# Mutating a nanobody against a DUF2187 domain

The surface this nanobody covered, on a DUF2187 domain-containing protein from Planococcaceae, had two parts: β-strands bearing aromatic and charged side chains, and an adjoining loop rich in aspartate.

Target sequence: MEPTKKFRVVYHFGAGVEAISTVEADTPKQAVSGLDADDFREFIGDHNTYYQFKMSEVKMVSVTEVTEDQ

Starting nanobody: EVQLVESGGGLVQAGGSLRLFCAASGFPLSGYAMSWLRQAPGKRREWVALIGIVGRTEYADSVKDRFTISRDNAKNTVSLQMNSLKPEDTAIYFCARIPEGFLSRKEKRIDYWGQGTQVTVSS

Folding the sequences together gives this model.
Amino acid sequence: MEPTKKFRVVYHFGAGVEAISTVEADTPKQAVSGLDADDFREFIGDHNTYYQFKMSEVKMVSVTEVTEDQ
Amino acid sequence: EVQLVESGGGLVQAGGSLRLFCAASGFPLSGYAMSWLRQAPGKRREWVALIGIVGRTEYADSVKDRFTISRDNAKNTVSLQMNSLKPEDTAIYFCARIPEGFLSRKEKRIDYWGQGTQVTVSS
């Protein structure tokens, strides 16, 4: 498998409330592909933080490539 | 290779109990939500229960308070304790893996299935 990039994916709920995960993918689109509005998410995100949320509560998803030492 | 193998099915009288087991291999169970589904003869497969990565559980209304899903990450197993069984619980029971990062009751979200174990509840 060729080296993959890392992306910081931020799920924004408004008013500064966020869930953050770093994932490996080839493109920003792939980092967030396959999400439906009625999905329920759970994962261990950055800083070993457990997140639980419904995708329908997310207002925006932002994806930023993580380069070394960011 | 990912595999899910169910066991513990059998014939039991109404009001009785059974415990199903699902042995997972090829992946660390701890990273995935897991579920049980069942299919009665002539019916569509229906979701029964799920358990999340930190132990959150959800149950179909028809089995709530009678069935208990649990996980043992050290043994890479999921189990389903079924109490107060009724004839309508008769079905093939399937263990299923939910993809990483999701907690879903939907069959479309399942990425791997076991072959199933038969549970038959006689009246």
């Amino acid at each position: 498998m060729e080296p993959t990039k890392k992306f910081r994916v931020v799920y924004h709920f408004g008013a500064g409330v966020e869930a953050i995960s770093t994932v490996e993918a080839d493109t920003p689109k792939q980092a967030v592909s396959g999400l439906d509005a009625d999905d329920f998410r759970e994962f261990i995100g950055d800083h070993n933080t457990y997140y639980q949320f419904k995708m329908s509560e997310v207002k925006m998803v932002s994806v930023t490539e993580v380069t070394e030492d960011q | 290779e990912v595999q899910l193998v169910e066991s513990g099915g059998g014939l039991v009288q109404a009001g009785g109990s059974l415990r199903l087991f699902c042995a997972a291999s090829g992946f660390p169970l701890s990273g995935y939500a897991m579920s049980w589904l069942r299919q009665a003869p002539g019916k569509r497969r229906e979701w029964v229960a799920l358990i999340g990565i930190v132990g959150r559980t959800e149950y179909a209304d028809s089995v709530k308070d009678r069935f208990t899903i649990s996980r043992d990450n050290a043994k890479n197993t999921v189990s389903l304790q079924m109490n107060s069984l009724k004839p309508e619980d008769t079905a093939i029971y399937f263990c299923a893996r939910i993809p990483e990062g999701f907690l879903s009751r939907k069959e479309k979200r399942i990425d791997y299935w076991g072959q199933g174990t038969q549970v038959t509840v006689s009246s």

At the outset, CDR2 lay against the target's strands around Phe43 and Tyr50, while CDR3 paired with the backbone of Phe40 and Glu42 and reached the loop's Asp36, Asp38 and Asp39. Numbering is sequential along each chain, without an antibody scheme. All structures and binding effects here were computed, not measured, and may be mistaken. Each mutant was made from and compared with the reference, the best design up to that point.

## 1. G101E and R109Y

The nanobody's Gly101 hydrogen-bonded through its backbone to target Arg41 and Glu42, while Arg109 bonded to the Gly34 backbone and formed salt bridges with Asp36 and Asp39. Predicted affinity decreased, and the starting design remained the reference. The mutant could not be placed reliably, so neither mutation could be singled out.

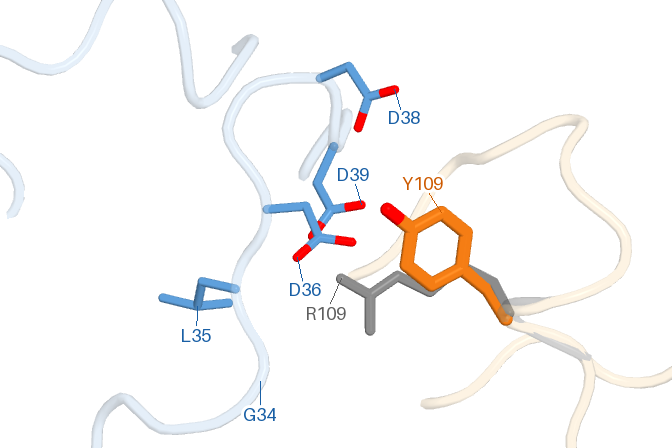
R109Y laid onto the reference pose, with the old side chain gray, the new one orange and target residues, including Asp36 and Asp39, blue. Each close-up shows one of several predicted models, with close polar atoms joined by dashes; a bond that most other predictions lack is treated as absent in the text.

## 2. E100P and R109Y

The same replacement of Arg109 was paired with proline at nanobody Glu100, which had no lasting target contact. This mutant came out ahead in the prediction and became the reference. Tyr109 lay against target Leu35 and Asp39 and hydrogen-bonded to Asp36 and Asp39. Nearby, nanobody Ser104 gained Asp39 and Leu103 gained Gln52, while Gly101 lost Arg41 and Phe102 lost Asp39 and Arg41. Proline may have stiffened CDR3 in a shape that suited the tyrosine, but their contributions were not separated.

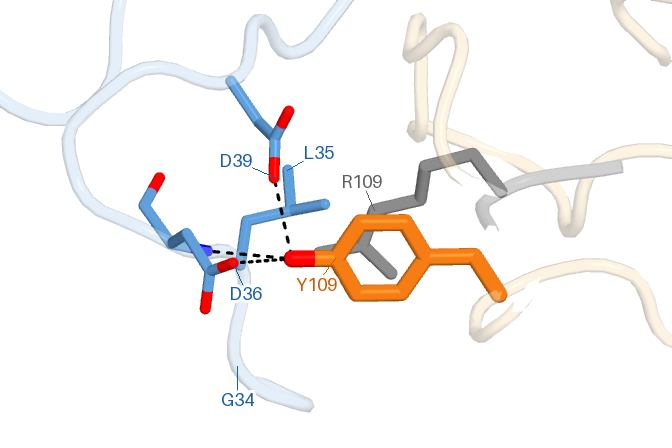
R109Y beside target Gly34, Leu35, Asp36 and Asp39.

## 3. R56N and S104H

Nanobody Arg56 hydrogen-bonded to target Gln52, and Ser104 to Asp39. Predicted affinity fell sharply, and neither mutation was kept. No dependable pose emerged; histidine may have been too bulky beside Asp39, or asparagine too short to reach Gln52.

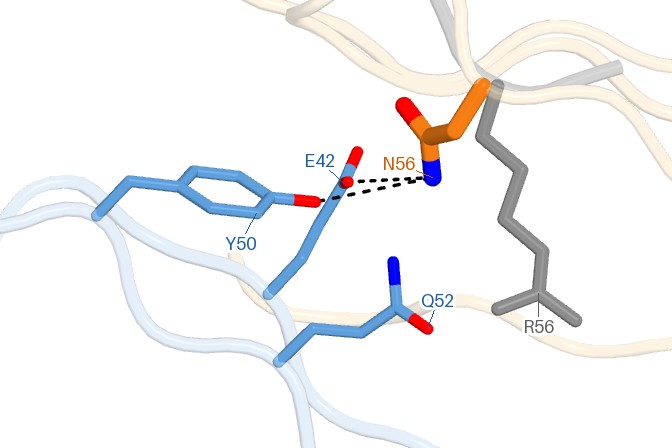
R56N near target Glu42, Tyr50 and Gln52.

## 4. Y32H and G52S

In CDR1, Tyr32 made no consistent contact, and Gly52 in CDR2 only grazed target Glu42. Predicted affinity increased, and both mutations were carried forward. His32 also stayed off the target, while Ser52 brushed Glu42 and Tyr50. Nanobody Phe102 gained Gly34, and Arg56 let go of Gln52, suggesting that this bond was dispensable. These small shifts did not explain the gain.

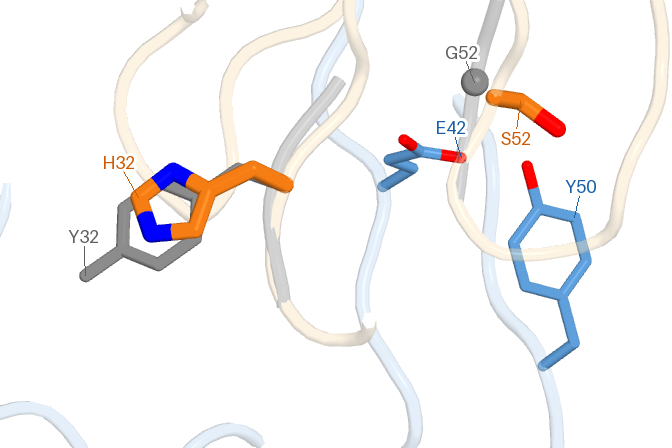
G52S and Y32H with target Glu42 and Tyr50.

## 5. S52A and K106Q

The nanobody's Ser52 sat at the fringe of the interface, whereas Lys106 now formed salt bridges with target Asp36, Asp38 and Asp39. The pair came out far behind in the prediction and was dropped. The binding mode was uncertain, but removing a positive charge from an aspartate cluster seemed the likelier cause.

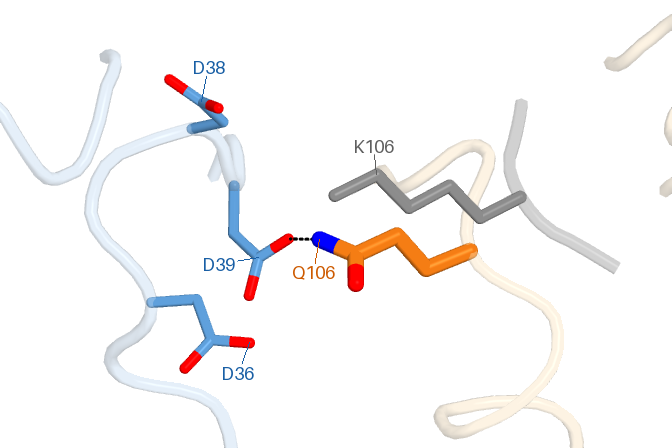
K106Q beside target Asp36, Asp38 and Asp39.

## 6. A33V and G101L

Nanobody Ala33 lightly touched target Glu42, to which Gly101 was bonded backbone to backbone. A large decrease in predicted affinity left the reference unchanged. Val33 behaved like alanine, and Leu101 kept the backbone bond while reaching target Val23 and Phe43, but nanobody Ile53 lost Ile44. Perhaps a purely hydrophobic side chain was unwelcome near Arg41, or valine disturbed the neighboring loops.

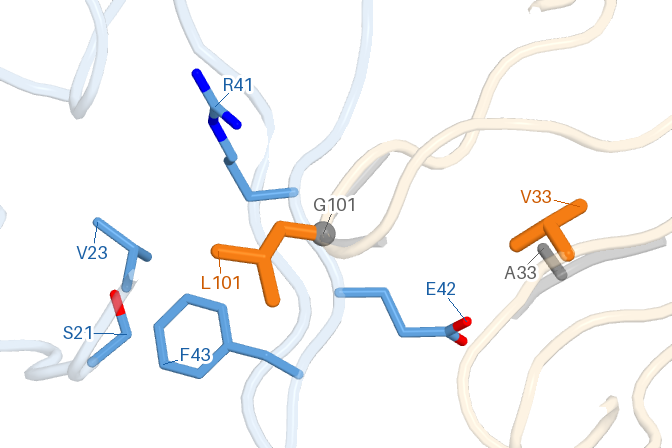
G101L and A33V with target Val23, Arg41, Glu42 and Phe43.

## 7. G101E

Nanobody Gly101, which offered only its backbone bond to target Glu42, was now changed alone. Predicted affinity rose, making this the reference. Glu101 retained that bond, rested against Arg41 and Phe43, hydrogen-bonded to Ser21 and formed a salt bridge with Arg41. Its methylenes apparently covered the nonpolar surface while its carboxylate found polar partners. Mutant 1 had carried the same glutamate without Pro100, His32 and Ser52, so its value may have depended on that background.

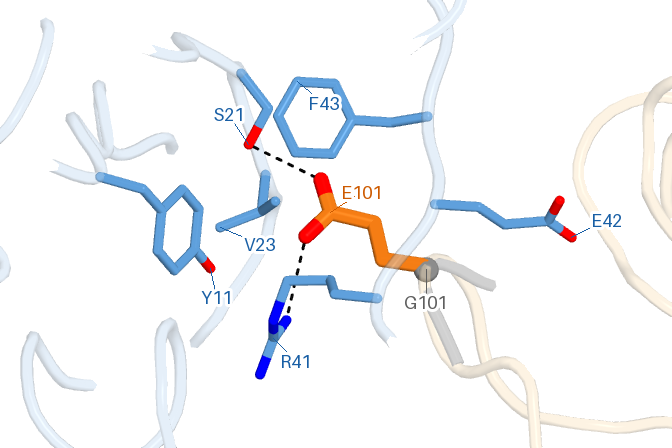
G101E among target Ser21, Arg41, Glu42 and Phe43.

## 8. A33R and L103M

While nanobody Ala33 merely skimmed target Glu42, Leu103 paired with the Phe40 backbone and nestled against Phe40, Glu42 and Gln52. The prediction put this mutant far behind, and it was discarded. No pose was convincing. Arginine may have crowded the interface, or flexible methionine may have filled the leucine's site poorly.

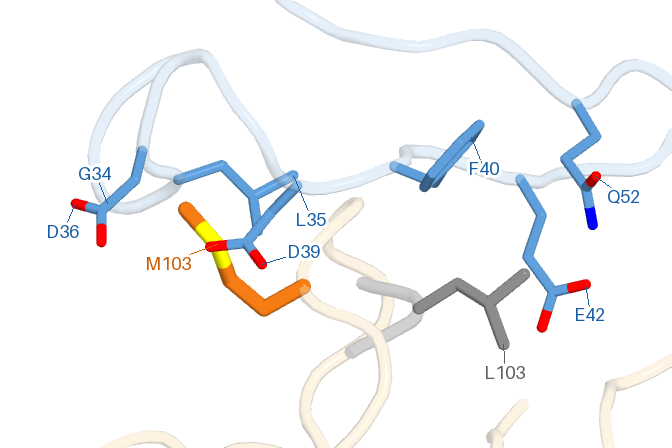
L103M laid onto the reference pose, near target Phe40, Glu42 and Gln52.

## 9. V54M

Val54 in CDR2 leaned on target Tyr50. Predicted affinity was essentially unchanged, so valine stayed. Methionine touched the same ring and found nothing further, suggesting room at this position but no reward for length.

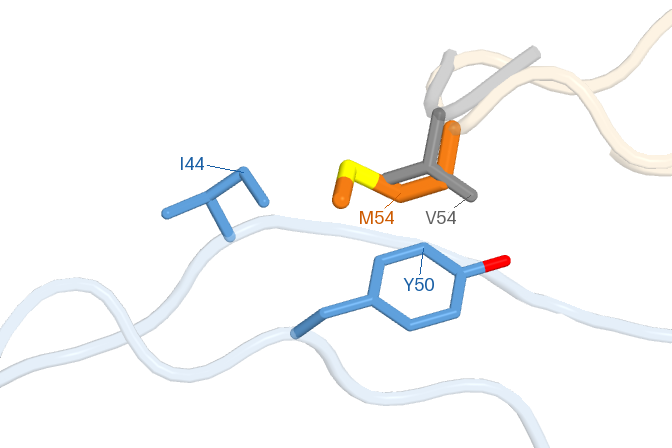
V54M beside target Ile44 and Tyr50.

## 10. L103I and K108P

The nanobody's Leu103 sat on the target strand at Phe40, and Lys108 formed a salt bridge with Asp36. Predicted affinity dropped steeply, and the reference stood. The complex was too uncertain to read. Isoleucine branches close to the backbone, and proline removes both a charge and an amide hydrogen, so either could have unsettled CDR3.

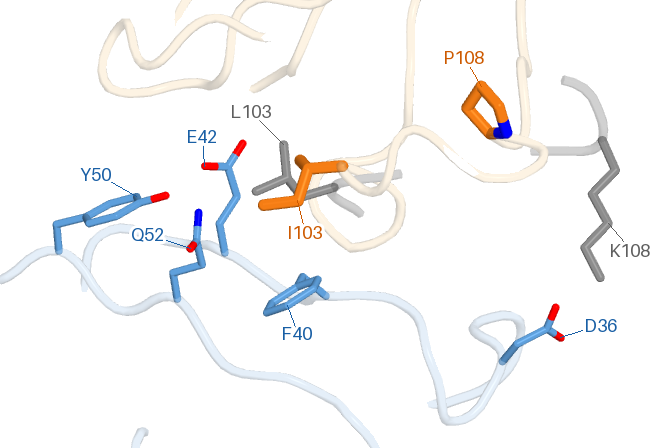
L103I and K108P laid onto the reference pose, with target Asp36, Phe40 and Glu42.

## 11. I53V and E101N

Nanobody Ile53 touched target Glu42, Phe43, Ile44 and Tyr50, and Glu101 engaged Ser21 and Arg41. Shortening both left the mutant far behind in the prediction, and it was set aside. With no trustworthy pose, lost hydrophobic coverage and a lost salt bridge were both plausible causes.

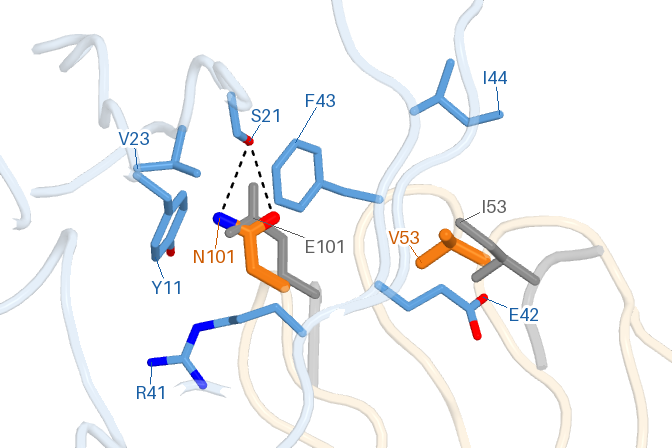
E101N and I53V with target Ser21, Arg41, Phe43 and Ile44.

## 12. S52G and L103S

Nanobody Ser52, in slight contact with target Glu42 and Tyr50, reverted to glycine, and Leu103, lying against Phe40, Glu42 and Gln52, became serine. Predicted affinity decreased, and neither change was retained. Ser103 preserved the backbone pairing but no longer reached Gln52; Gly52 lost Tyr50, and nanobody Ile53 lost Ile44. Thinner packing across the strands probably accounted for the loss.

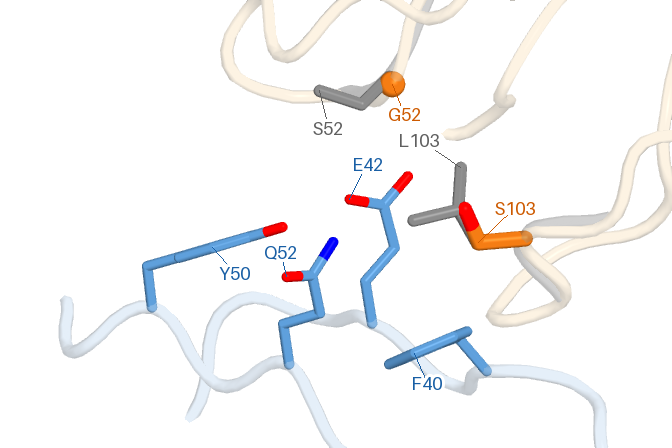
L103S and S52G with target Phe40, Glu42, Tyr50 and Gln52.

## 13. I53K

Besides its side-chain packing, the nanobody's Ile53 made a backbone hydrogen bond to target Glu42. Lysine came out behind in the prediction, so isoleucine remained. Lys53 held on to Glu42 and Tyr50 but lost Phe43 and Ile44. Despite the nearby glutamate, this site appeared to prefer a branched hydrophobic residue to a positive charge.

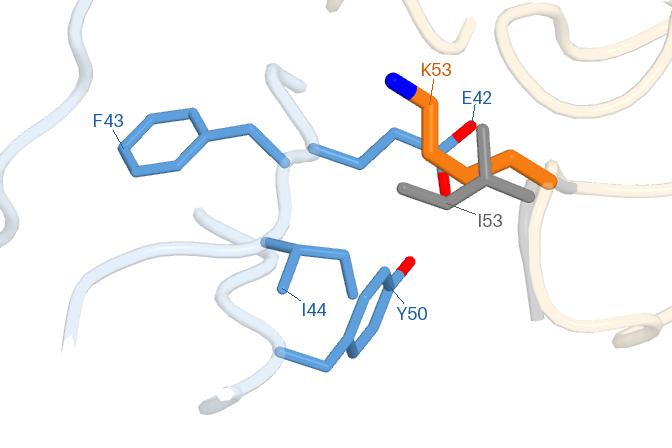
I53K against target Glu42, Phe43, Ile44 and Tyr50.

## 14. Y109G

Tyr109 in CDR3 covered target Leu35 and hydrogen-bonded to Asp36 and Asp39. Removing its side chain greatly decreased predicted affinity, and tyrosine was kept. The nanobody no longer had a well-defined placement, consistent with the ring anchoring it to the loop, although glycine's flexibility could also have contributed.

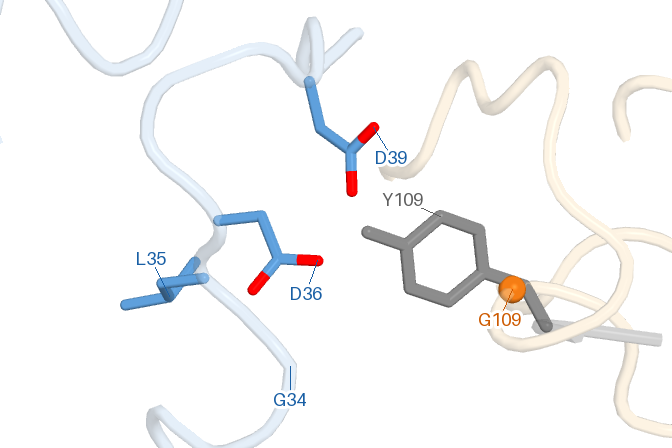
Y109G beside target Gly34, Leu35, Asp36 and Asp39.

## 15. E101I and L103F

Nanobody Glu101 paired its charge with target Arg41, while Leu103 fitted among Phe40, Glu42 and Gln52. The reference stayed far ahead in the prediction. The mutant's contacts could not be assigned, but isoleucine cannot replace a carboxylate's bonds, and phenylalanine may have been too large.

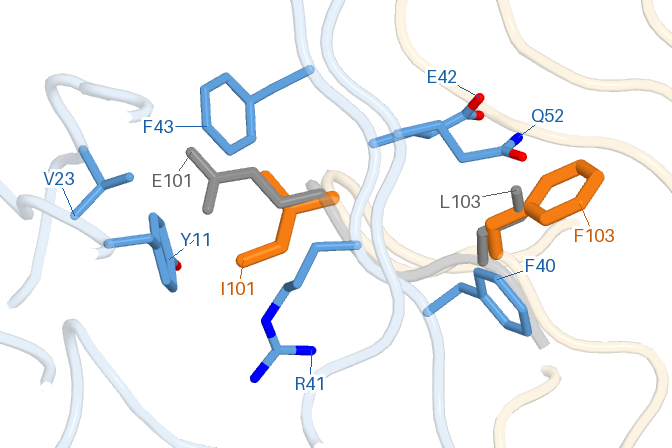
E101I and L103F with target Phe40, Arg41, Phe43 and Gln52.

## 16. F102Y

The nanobody's Phe102 rested on target Leu35. The mutant came out about level in the prediction and was not adopted. Tyr102 touched Gly34 and Leu35 and hydrogen-bonded to the Ser33 backbone, while nanobody Tyr109 gained a bond to the Gly34 backbone. These bonds may only have repaid the cost of displacing water.

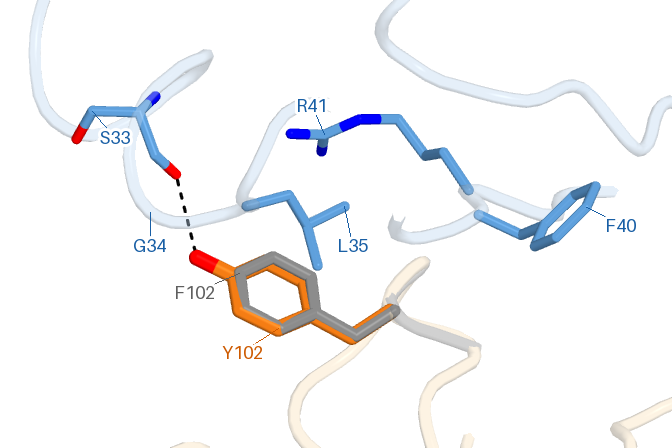
F102Y near target Ser33, Gly34 and Leu35.

## 17. S52G and E101G

Two nanobody residues returned to glycine: Ser52, at the edge of target Glu42 and Tyr50, and Glu101, which contacted Ser21, Arg41 and Phe43. Predicted affinity decreased greatly, and the reference held. The backbone bond to Glu42 survived and nanobody Arg56 regained Gln52, but the glutamate's side-chain contacts vanished. Given mutant 7, their loss probably mattered, though S52G may have added to it.

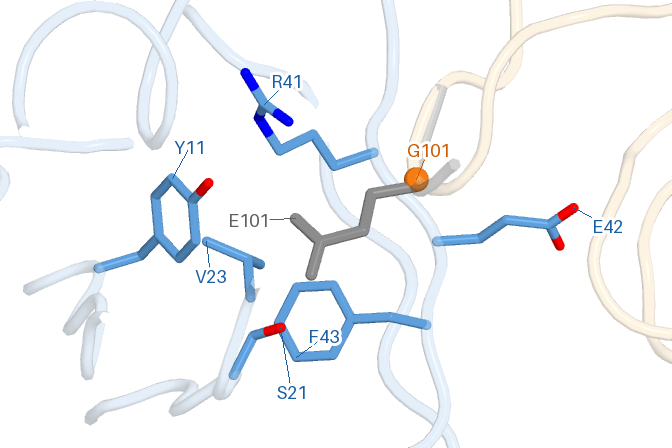
E101G with target Ser21, Arg41, Glu42 and Phe43.

## 18. S104I and Y109F

Nanobody Ser104 and Tyr109 both hydrogen-bonded to target Asp39, and the tyrosine also to Asp36. Without their hydroxyls, the mutant fell far behind in the prediction and was rejected. No credible pose resulted; the aspartates may have been left facing nonpolar groups, or isoleucine may not have fitted.

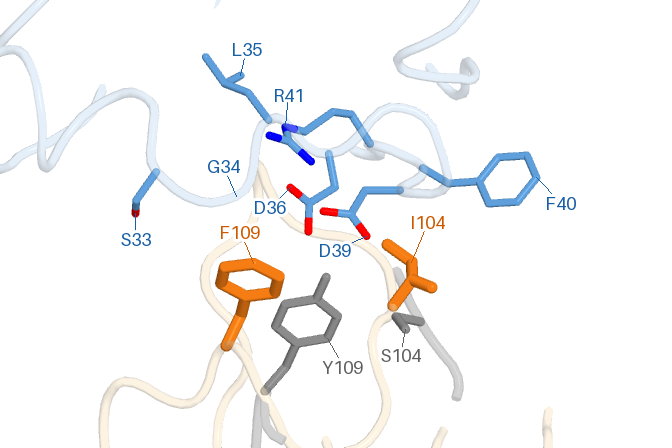
Y109F and S104I beside target Leu35, Asp36 and Asp39.

## What this target wants from a binder

Mutant 7, carrying Y32H, G52S, E100P, G101E and R109Y, was the best design, far ahead of the start in predicted affinity.

Final nanobody: EVQLVESGGGLVQAGGSLRLFCAASGFPLSGHAMSWLRQAPGKRREWVALISIVGRTEYADSVKDRFTISRDNAKNTVSLQMNSLKPEDTAIYFCARIPPEFLSRKEKYIDYWGQGTQVTVSS

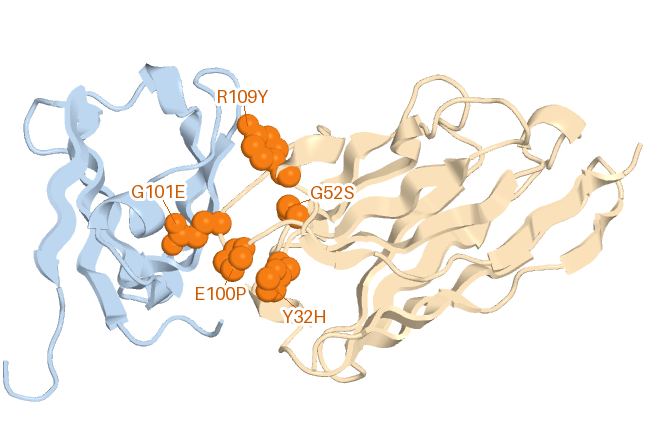
The final complex, with the target pale blue, the nanobody pale orange and side chains that differ from the start as orange spheres.

Along the strands, the predictions favored backbone pairing of nanobody positions 101 and 103 with target Glu42 and Phe40. They preferred glutamate at 101, facing Arg41 and Ser21, leucine at 103, and isoleucine at 53 over Phe43, Ile44 and Tyr50. At the acidic loop, they favored the nanobody's hydroxyl-bearing Ser104 and Tyr109 and positive Lys106 and Lys108. Positions 53, 101 and 109 had support from single mutations; the others, like Pro100, His32 and Ser52, were judged only in pairs.

Modest enlargement at nanobody positions 54 and 102 made no predicted difference. The changes to avoid, on these predictions, were a positive charge at 53, loss of the side chain at 109, and combinations that replaced Leu103 or Glu101, enlarged Ala33, or stripped charges and hydroxyls from the residues facing the target's aspartates.